Substitutions in a minibinder against a DUF6988 family protein

The target is a DUF6988 family protein from Betaproteobacteria; its sequence, which may be one domain of the whole, is: MTYDEALAVARRDAHALAERLLGQQLKSDRRSRVALSCFAIAQQHHSSIIVLLSHPSPLQASAFALLRPLAEAIFRGLWVAHCASEEKAENLHTGAKKQIDMATIVRELIEAGGKAGDHPDFYRRVWPHLSAFTHSYEASLDPWLQGQDVEANFEDGDLMSLLKRTHLMCQCIEAGVLSMRADPSET
The starting binder, which serves as the first reference, is: MSERQREVVERFLRELEEYTDDPELREAYEEARRLAEEDSAKAFLKIILIYLFAFFGIDYKDFERRRRR

Predicted structure:
């Protein structure tokens, strides 16, 4: 698959995600509305990456910079849906209190998905990557900012990696919304 | 699980198999699917997290390797 083909697929995925979110029936409860707001922000970041890459003079550095805000919005949406008390969800919505840090969000999500003792292989394989993501945000700055002799133009391999990550995030937004819906037929 | 959730789980599994042969990750995914028979909401969340973190791990290592060159 070439870069141009992958970008075309990504544009279709962005359009389809936006249509699916628009067609979602919103729950009336406050927690669900706050979680959906987080996923809506994530969808905006996802679409923005695709727009920036599709510009006639592509804005590649800006597109890379949105990947982390996109991932963080997804984690926050999941956290509101599965972890936060109604008070904590309300505080995130209003901005009345200090934002919970991402390391704590990720830790609580892992616990919500199962007891740590019940799934030791999950923690062992994934935890080093989670720690690097959550503790070295500033150290994970765009390669352009890391002081290497990096040209402003990104190679097709770097752009393909970005598109792969945006594809994953797109699917996780949809899955996140599905994870919060009540389904009487589930039993 | 709902029908839509099952479709997502199967899609995630197909995509993971295309990107990696990691047997430990596949085992974690299959464990989450078995959990679905007891607690489908918890299982679905765990499947989402496995999917998210699997691709962070692969891409992060590739990113770090290119940054050092």
């Amino acid at each position: 698959m070439t870069y141009d083909e992958a970008l075309a697929v990504a544009r279709r995925d962005a359009h389809a995600l936006a249509e699916r979110l628009l067609g979602q029936q919103l729950k009336s409860d406050r927690r669900s509305r706050v979680a959906l707001s987080c996923f809506a922000i994530a969808q905006q970041h996802h679409s923005s990456i695709i727009v920036l890459l599709s510009h006639p003079s592509p804005l590649q550095a800006s597109a890379f910079a949105l990947l982390r805000p996109l991932a963080e919005a997804i984690f926050r949406g999941l956290w509101v849906a599965h972890c936060a008390s109604e008070e904590k969800a309300e505080n995130l919505h209003t901005g009345a209190k200090k934002q919970i840090d991402m390391a704590t969000i990720v830790r609580e999500l892992i616990e919500a998905g199962g007891k740590a003792g019940d799934h030791p292989d999950f923690y062992r394989r994934v935890w080093p990557h989670l720690s690097a993501f959550t503790h070295s945000y500033e150290a994970s700055l765009d390669p352009w900012l890391q002081g290497q002799d990096v040209e402003a133009n990104f190679e097709d391999g770097d752009l393909m990696s970005l598109l792969k990550r945006t594809h994953l995030m797109c699917q996780c937004i949809e899955a996140g919304v599905l994870s919060m819906r009540a389904d009487p037929s589930e039993t | 699980m709902s029908e839509r959730q099952r479709e997502v789980v199967e899609r995630f599994l197909r995509e993971l198999e295309e990107y990696t042969d990691d047997p430990e990750l596949r085992e974690a995914y299959e464990e989450a699917r078995r959990l679905a028979e007891e607690d489908s909401a918890k299982a679905f969340l765990k499947i989402i997290l496995i999917y998210l973190f699997a691709f962070f791990g692969i891409d992060y290592k590739d990113f770090e390797r290119r940054r050092r060159r």

The structures and binding outcomes described here are all computed; none has been measured.

1. Problem: Does the binder bind the target better with G57L? Solution: No, it is predicted to bind about the same as the reference, which stays unchanged. Position 57 is on the binder's helix 3, where glycine only grazes the target's H129. Leucine lies against that histidine, and the modelled pose shifts. Presumably one extra nonpolar contact is too small a gain to matter by itself.

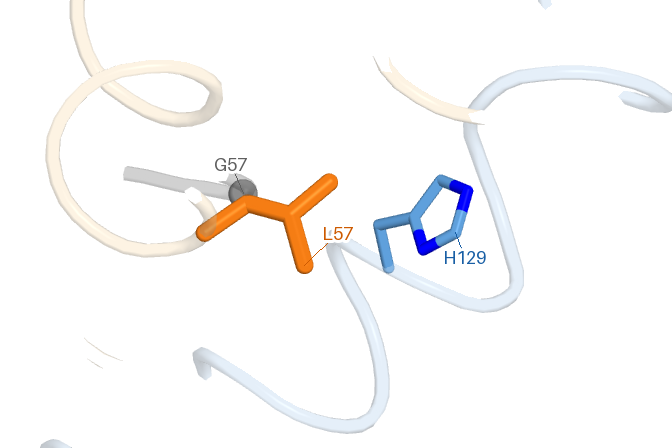
Close-up of G57L near the target's H129, with the old side chain in gray, the new one in orange and the target in blue. Each close-up shows one of several predicted models, with close polar atoms joined by dashes; some don't hold up in repeat predictions, and the text doesn't count them.

2. Problem: Does the D59E variant show enhanced affinity over the reference? Solution: No, its predicted affinity is comparable, and D59 is kept. This helix 3 residue forms a salt bridge with the target's R165, and glutamate forms it too. The likely reason for the tie is that both side chains carry the same negative charge to the same arginine.

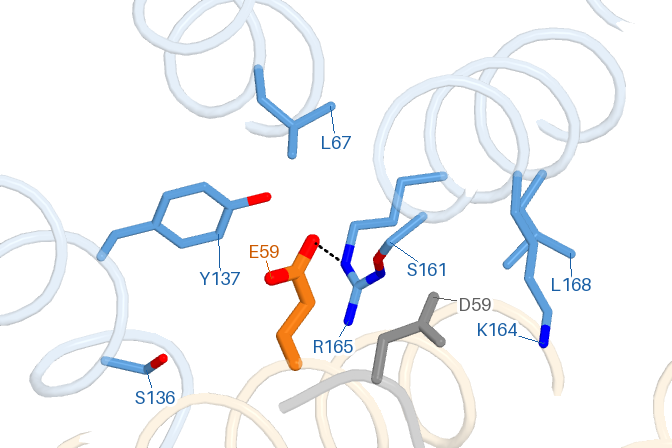
Close-up of D59E, with target residues including K164, R165 and L168.

3. Problem: Does F12S/F44L/L45Q/L52A favour binding or disfavour it? Solution: It is predicted to disfavour it, so none of the four is adopted. On helix 1, S12 loses F12's contacts with the target's Q171 and A175. On helix 3, L44 still touches A175, L178 and S179, but Q45 gives up A112 and G113 and keeps only a faint touch on H82, while A52 keeps F75 and loses C172. The pose moves, and K46, L49 and I50 lose contacts as well. The set probably suffers from its lost nonpolar surface, though the share of each substitution is unknown.

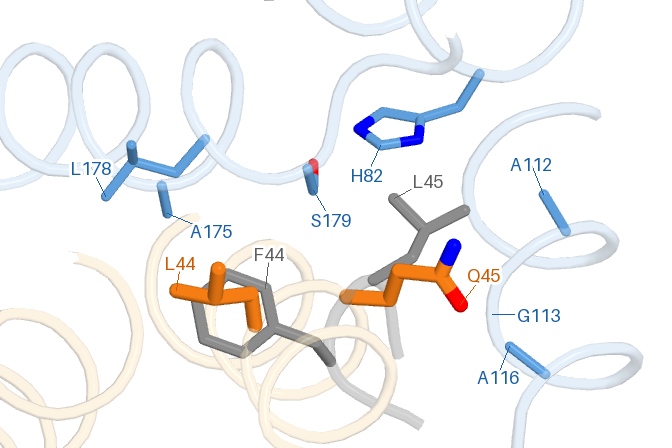
Close-up of F44L and L45Q, with target residues including H82, A112, A175 and L178.

4. Problem: Could you please describe how the D59M variant fares against the target compared with the reference? Solution: It is predicted to fare about equally, and D59 remains. Methionine has no charge, so the salt bridge to the target's R165 disappears, yet the side chain still rests against that arginine. The pose also shifts, bringing Y60 against S136. Contact with the arginine may make up for the lost charge pairing.

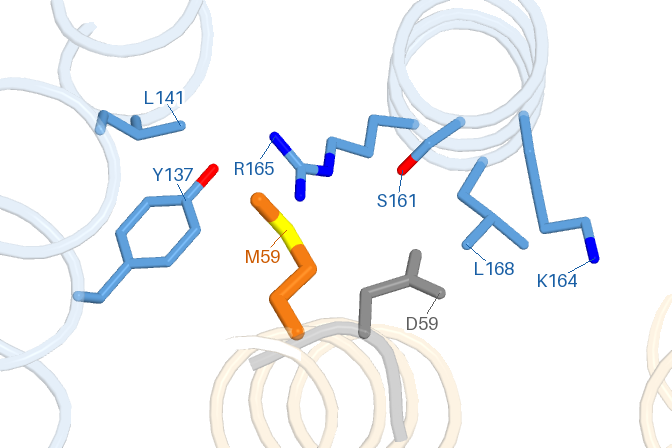
Close-up of D59M, with target residues including L141, K164 and R165.

5. Problem: Does the binder bind the target better with R4Q/E15D/Y51F/G57L? Solution: Yes, it is predicted to bind better, and all four substitutions pass into the reference. On helix 1, Q4 gives up R4's salt bridge with the target's E174 but still touches L178. D15 keeps the hydrogen bond to H167 and adds one to Q171, a salt bridge with K164 and contact with L168. On helix 3, F51 covers L168 and C172 as Y51 did, and L57 has no lasting contact. The new contacts at position 15 may contribute, but the four changes were made together and cannot be ranked.

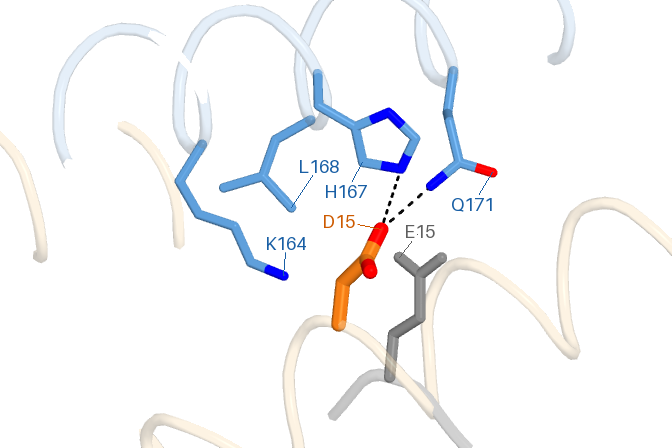
Close-up of E15D, with the target's K164, H167, L168 and Q171.

6. Problem: Does the F12K variant show enhanced affinity over the reference? Solution: No, its predicted affinity is greatly diminished, and F12 stays. The phenylalanine, on helix 1, lies against the target's Q171 and A175. Lysine keeps Q171 and hydrogen-bonds to the backbone of L168, but loses A175. Nearby, R11 and D15 each lose a hydrogen bond and F51 loses L168. A likely cause is that a charged side chain replaces a nonpolar one beside an alanine.

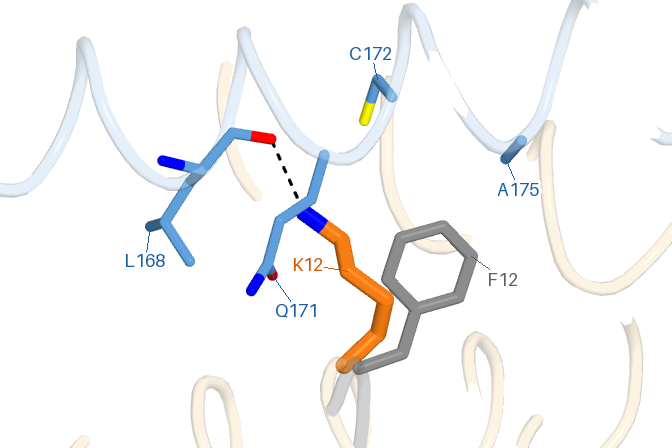
Close-up of F12K, with the target's L168, Q171, C172 and A175.

7. Problem: Does F12M favour binding or disfavour it? Solution: It is predicted to favour it, and M12 joins the reference. Methionine touches the same two target residues as phenylalanine did, Q171 and A175, while L45 on helix 3 loses its contact with G113. The listed contacts therefore do not explain the gain. They show only that the site accepts another nonpolar side chain, one that is unbranched and flexible.

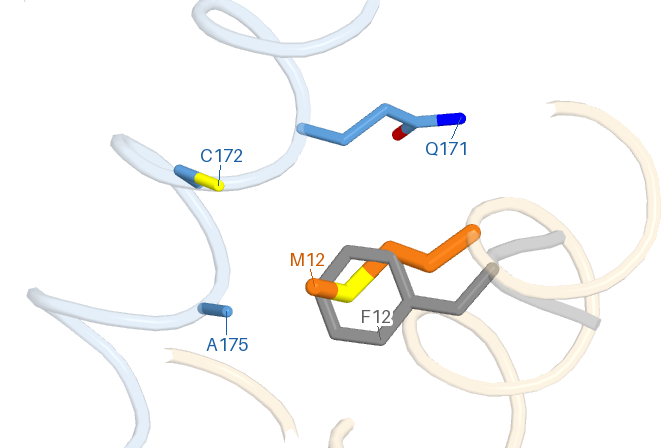
Close-up of F12M, with the target's Q171, C172 and A175.

8. Problem: Could you please describe how the D15Q/A41I/D59H/R66K variant fares against the target compared with the reference? Solution: It is predicted to fare worse, and the reference is unchanged. On helix 1, Q15 loses the hydrogen bonds to the target's H167 and Q171 and merely rests on H167 and L168. On helix 3, I41 gains S179, H59 trades the salt bridge with R165 for hydrogen bonds to R165 and the backbone of S140, and K66 keeps its salt bridge with D158 but leaves W144. Losing negative charge at 15 and 59 may hurt, though the set does not show which change matters.

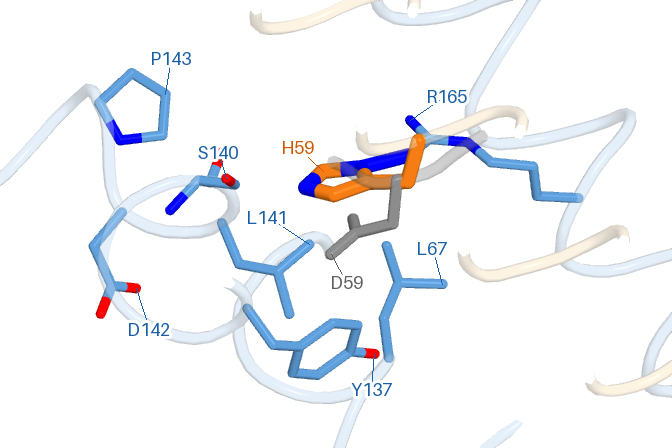
Close-up of D59H, with target residues including S140, L141 and R165.

9. Problem: Does the binder bind the target better with S2T? Solution: No, it is predicted to bind about the same, and S2 is retained. The residue sits in the loop before helix 1, and neither serine nor threonine has a lasting contact with the target. Two small polar side chains away from the interface would be expected to behave alike.

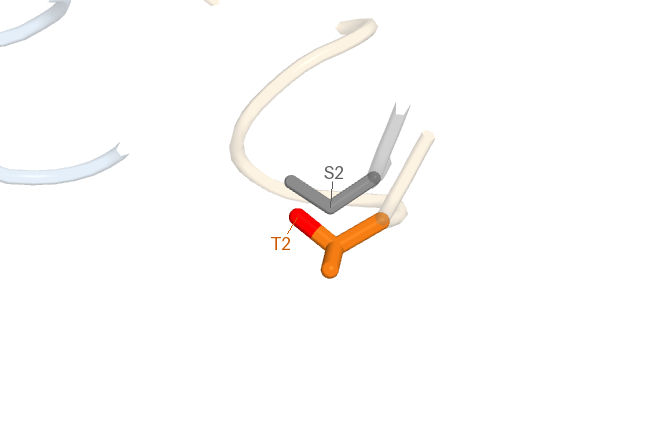
Close-up of S2T, where no target residue is close enough to be drawn.

10. Problem: Does the R34Y/E38W/L49I/F56L variant show enhanced affinity over the reference? Solution: No, its predicted affinity is comparable, and none of the four is taken up. On helix 2, Y34 still brushes the target's H119, and W38 swaps a hydrogen bond to H119 for contact with D118. On helix 3, I49 keeps L109, while L56 holds F75 but loses A71, F133 and L141. R66 also turns from D158 to D149. Gains and losses may cancel, since the nonpolar positions stay nonpolar.

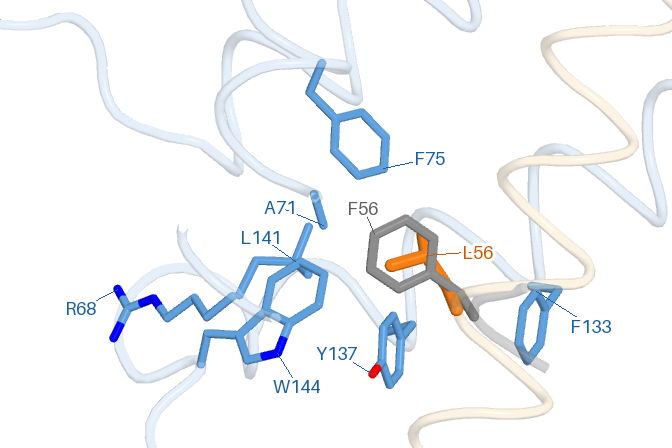
Close-up of F56L, with target residues including A71, F75, F133 and L141.

11. Problem: Does D15E/K46Q/F51L/L52K favour binding or disfavour it? Solution: It is predicted to disfavour it strongly, and the reference stands. On helix 1, E15 keeps the hydrogen bond to the target's H167 but not the one to Q171. On helix 3, Q46 still hydrogen-bonds to the backbone of G113 but loses its broader contact with G113, G114, H119 and F122. L51 loses L168 and C172, and K52 keeps only F75 out of I74, F75, M169 and C172. A charge placed among nonpolar residues at 52 is a plausible contributor, but the blame cannot be divided.

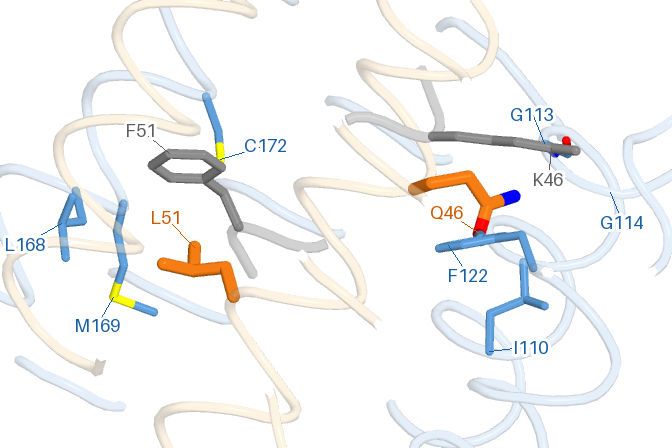
Close-up of K46Q and F51L, with target residues including G113, F122, L168 and C172.

12. Problem: Could you please describe how the F44T variant fares against the target compared with the reference? Solution: It is predicted to fare far worse, and F44 stays. On helix 3, this phenylalanine covers the target's A175, L178 and S179; threonine reaches none of them. Q5 on helix 1 also loses its hydrogen bond to the backbone of L178. The small, partly polar side chain probably leaves nonpolar surface uncovered.

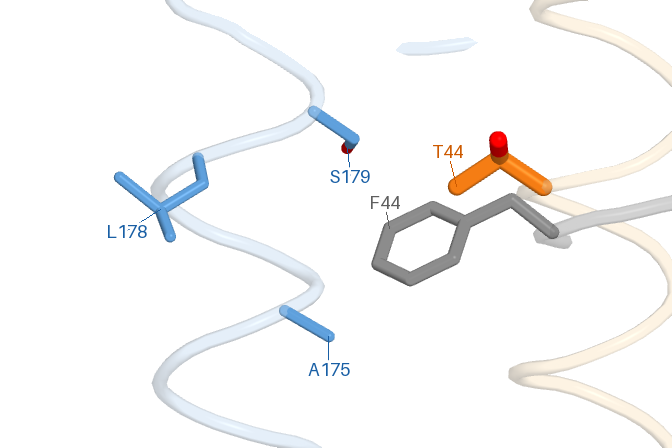
Close-up of F44T, with the target's A175, L178 and S179.

13. Problem: Does the binder bind the target better with E27K/E30H/D62E/F63L? Solution: No, it is predicted to bind about the same, and all four original residues are kept. On helix 2, K27 lies against the target's R125, which E27 only grazed, and H30 loses its own slight touch there. On helix 3, E62 keeps the hydrogen bond to S161 but gives up the salt bridge with R165 and sits near the like-charged D158, while L63 loses P143. These contacts appear to be peripheral, which would fit the small net effect.

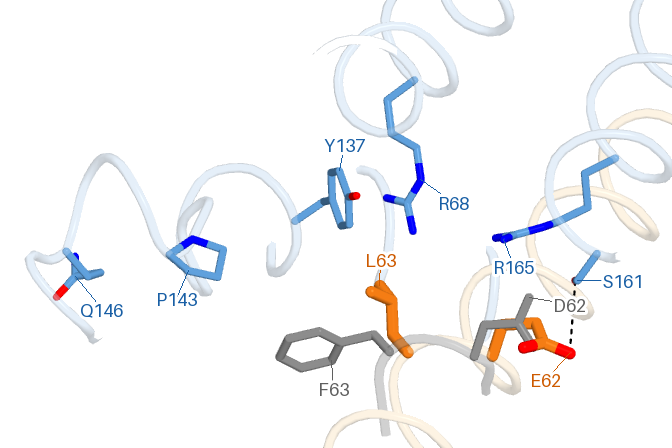
Close-up of D62E and F63L, with target residues including P143, S161 and R165.

14. Problem: Does the A41Y/K46E/F51L/D62K variant show enhanced affinity over the reference? Solution: No, its predicted affinity is diminished, and nothing is carried forward. All four positions are on helix 3. Y41 gains the target's R181 and P184. E46 leaves G113, G114, H119 and F122 for a hydrogen bond to the backbone of G117. L51 again loses L168 and C172, and K62 loses its salt bridge with R165, as expected when a positive charge faces another. The new tyrosine contacts do not offset the rest, whose shares remain unresolved.

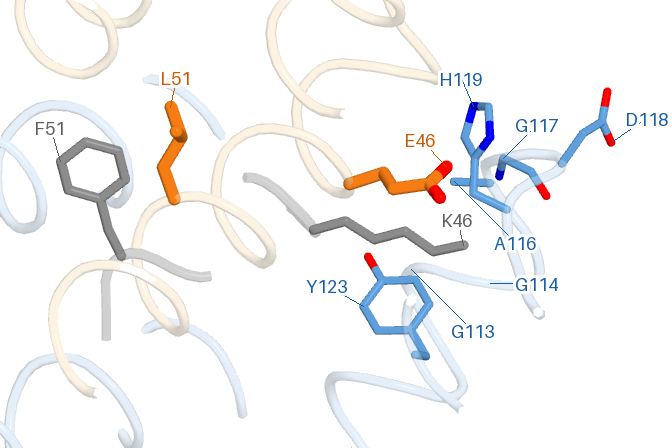
Close-up of K46E and F51L, with target residues including G113, G114, G117 and H119.

15. Problem: Does V8L/L52A/F55V/D62E favour binding or disfavour it? Solution: Neither, according to the prediction, and the reference is unchanged. On helix 1, L8 touches the target's E174, A175 and L178 just as V8 does. On helix 3, A52 keeps only F75, V55 holds M169 and gains L168 but loses L67, A71 and R165, and E62 loses its salt bridge with R165. So much lost contact might be expected to cost something, and the contacts do not explain why it does not.

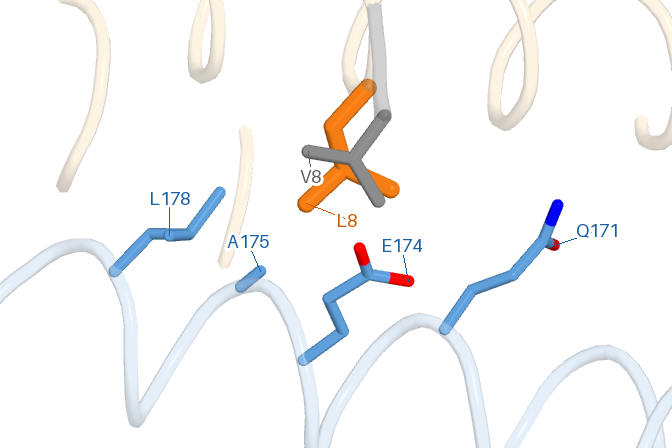
Close-up of V8L, with the target's Q171, E174, A175 and L178.

16. Problem: Could you please describe how the E38L variant fares against the target compared with the reference? Solution: It is predicted to fare about equally, and E38 remains. On helix 2, glutamate hydrogen-bonds to the target's H119; leucine loses that bond and just brushes A116 and G117, while neighbouring L35 gains contact with G117. The hydrogen bond seems to add little, perhaps because the new nonpolar contacts replace it.

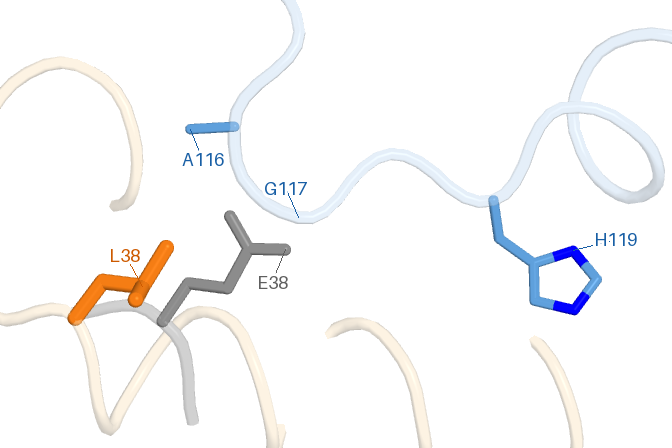
Close-up of E38L, with the target's A116, G117 and H119.

17. Problem: Does the binder bind the target better with F51L? Solution: No, it is predicted to bind worse, and F51 is kept. Here the helix 3 substitution stands alone: phenylalanine covers the target's L168 and C172, and leucine holds neither. K46 also loses its hydrogen bond to the backbone of G113. Leucine is nonpolar too, so the larger aromatic ring is probably what this spot needs.

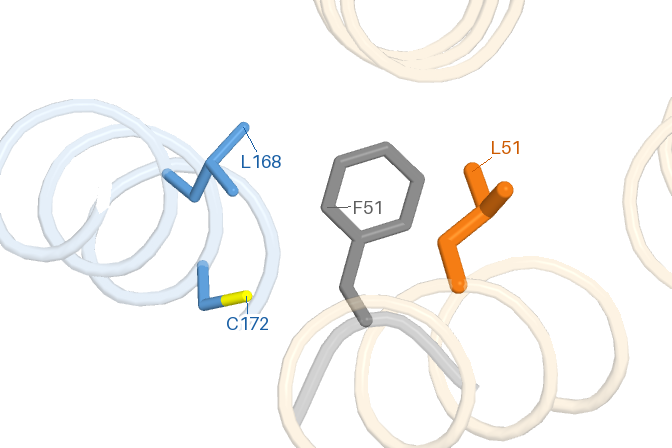
Close-up of F51L, with the target's L168 and C172.

The best design overall is the starting binder with R4Q/F12M/E15D/Y51F/G57L, predicted to bind far better than the start: MSEQQREVVERMLRDLEEYTDDPELREAYEEARRLAEEDSAKAFLKIILIFLFAFFLIDYKDFERRRRR

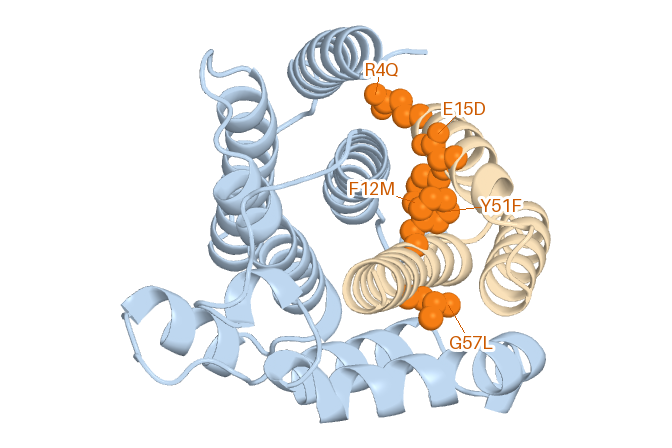
The whole final complex, with the target in pale blue, the binder in pale orange and the side chains that differ from the start as orange spheres.

What does this target want from a binder? The predictions favor a nonpolar face built from helices 1 and 3, set against the target's L168, C172, A175 and L178. Position 44 wants phenylalanine: threonine is strongly disfavoured, while leucine keeps the contacts but was tried only within a losing set. Position 51 wants an aromatic ring, and leucine alone is enough to weaken the predicted binding. Position 12 wants a flexible nonpolar side chain, with methionine ahead of phenylalanine and lysine much worse.

Other lessons are less certain. At position 52, leucine makes the widest contact; alanine appears in one neutral set and one losing set, and lysine only in a strongly losing one. At position 15, aspartate arrived with an improvement, whereas glutamine and a return to glutamate appear only in losing sets. Lysine at 46 is the safer choice near G113, since glutamine and glutamate were tried only alongside F51L, itself harmful.

Around the edge, charge should complement the target: acidic residues near R165, basic ones near D158. Even so, single contacts there can be replaceable, as D59M and D59E both hold level. Positions 2 and 38 tolerate the changes tried alone. The main things to avoid are a charge at position 12 and small or poorly reaching side chains at 44 and 51.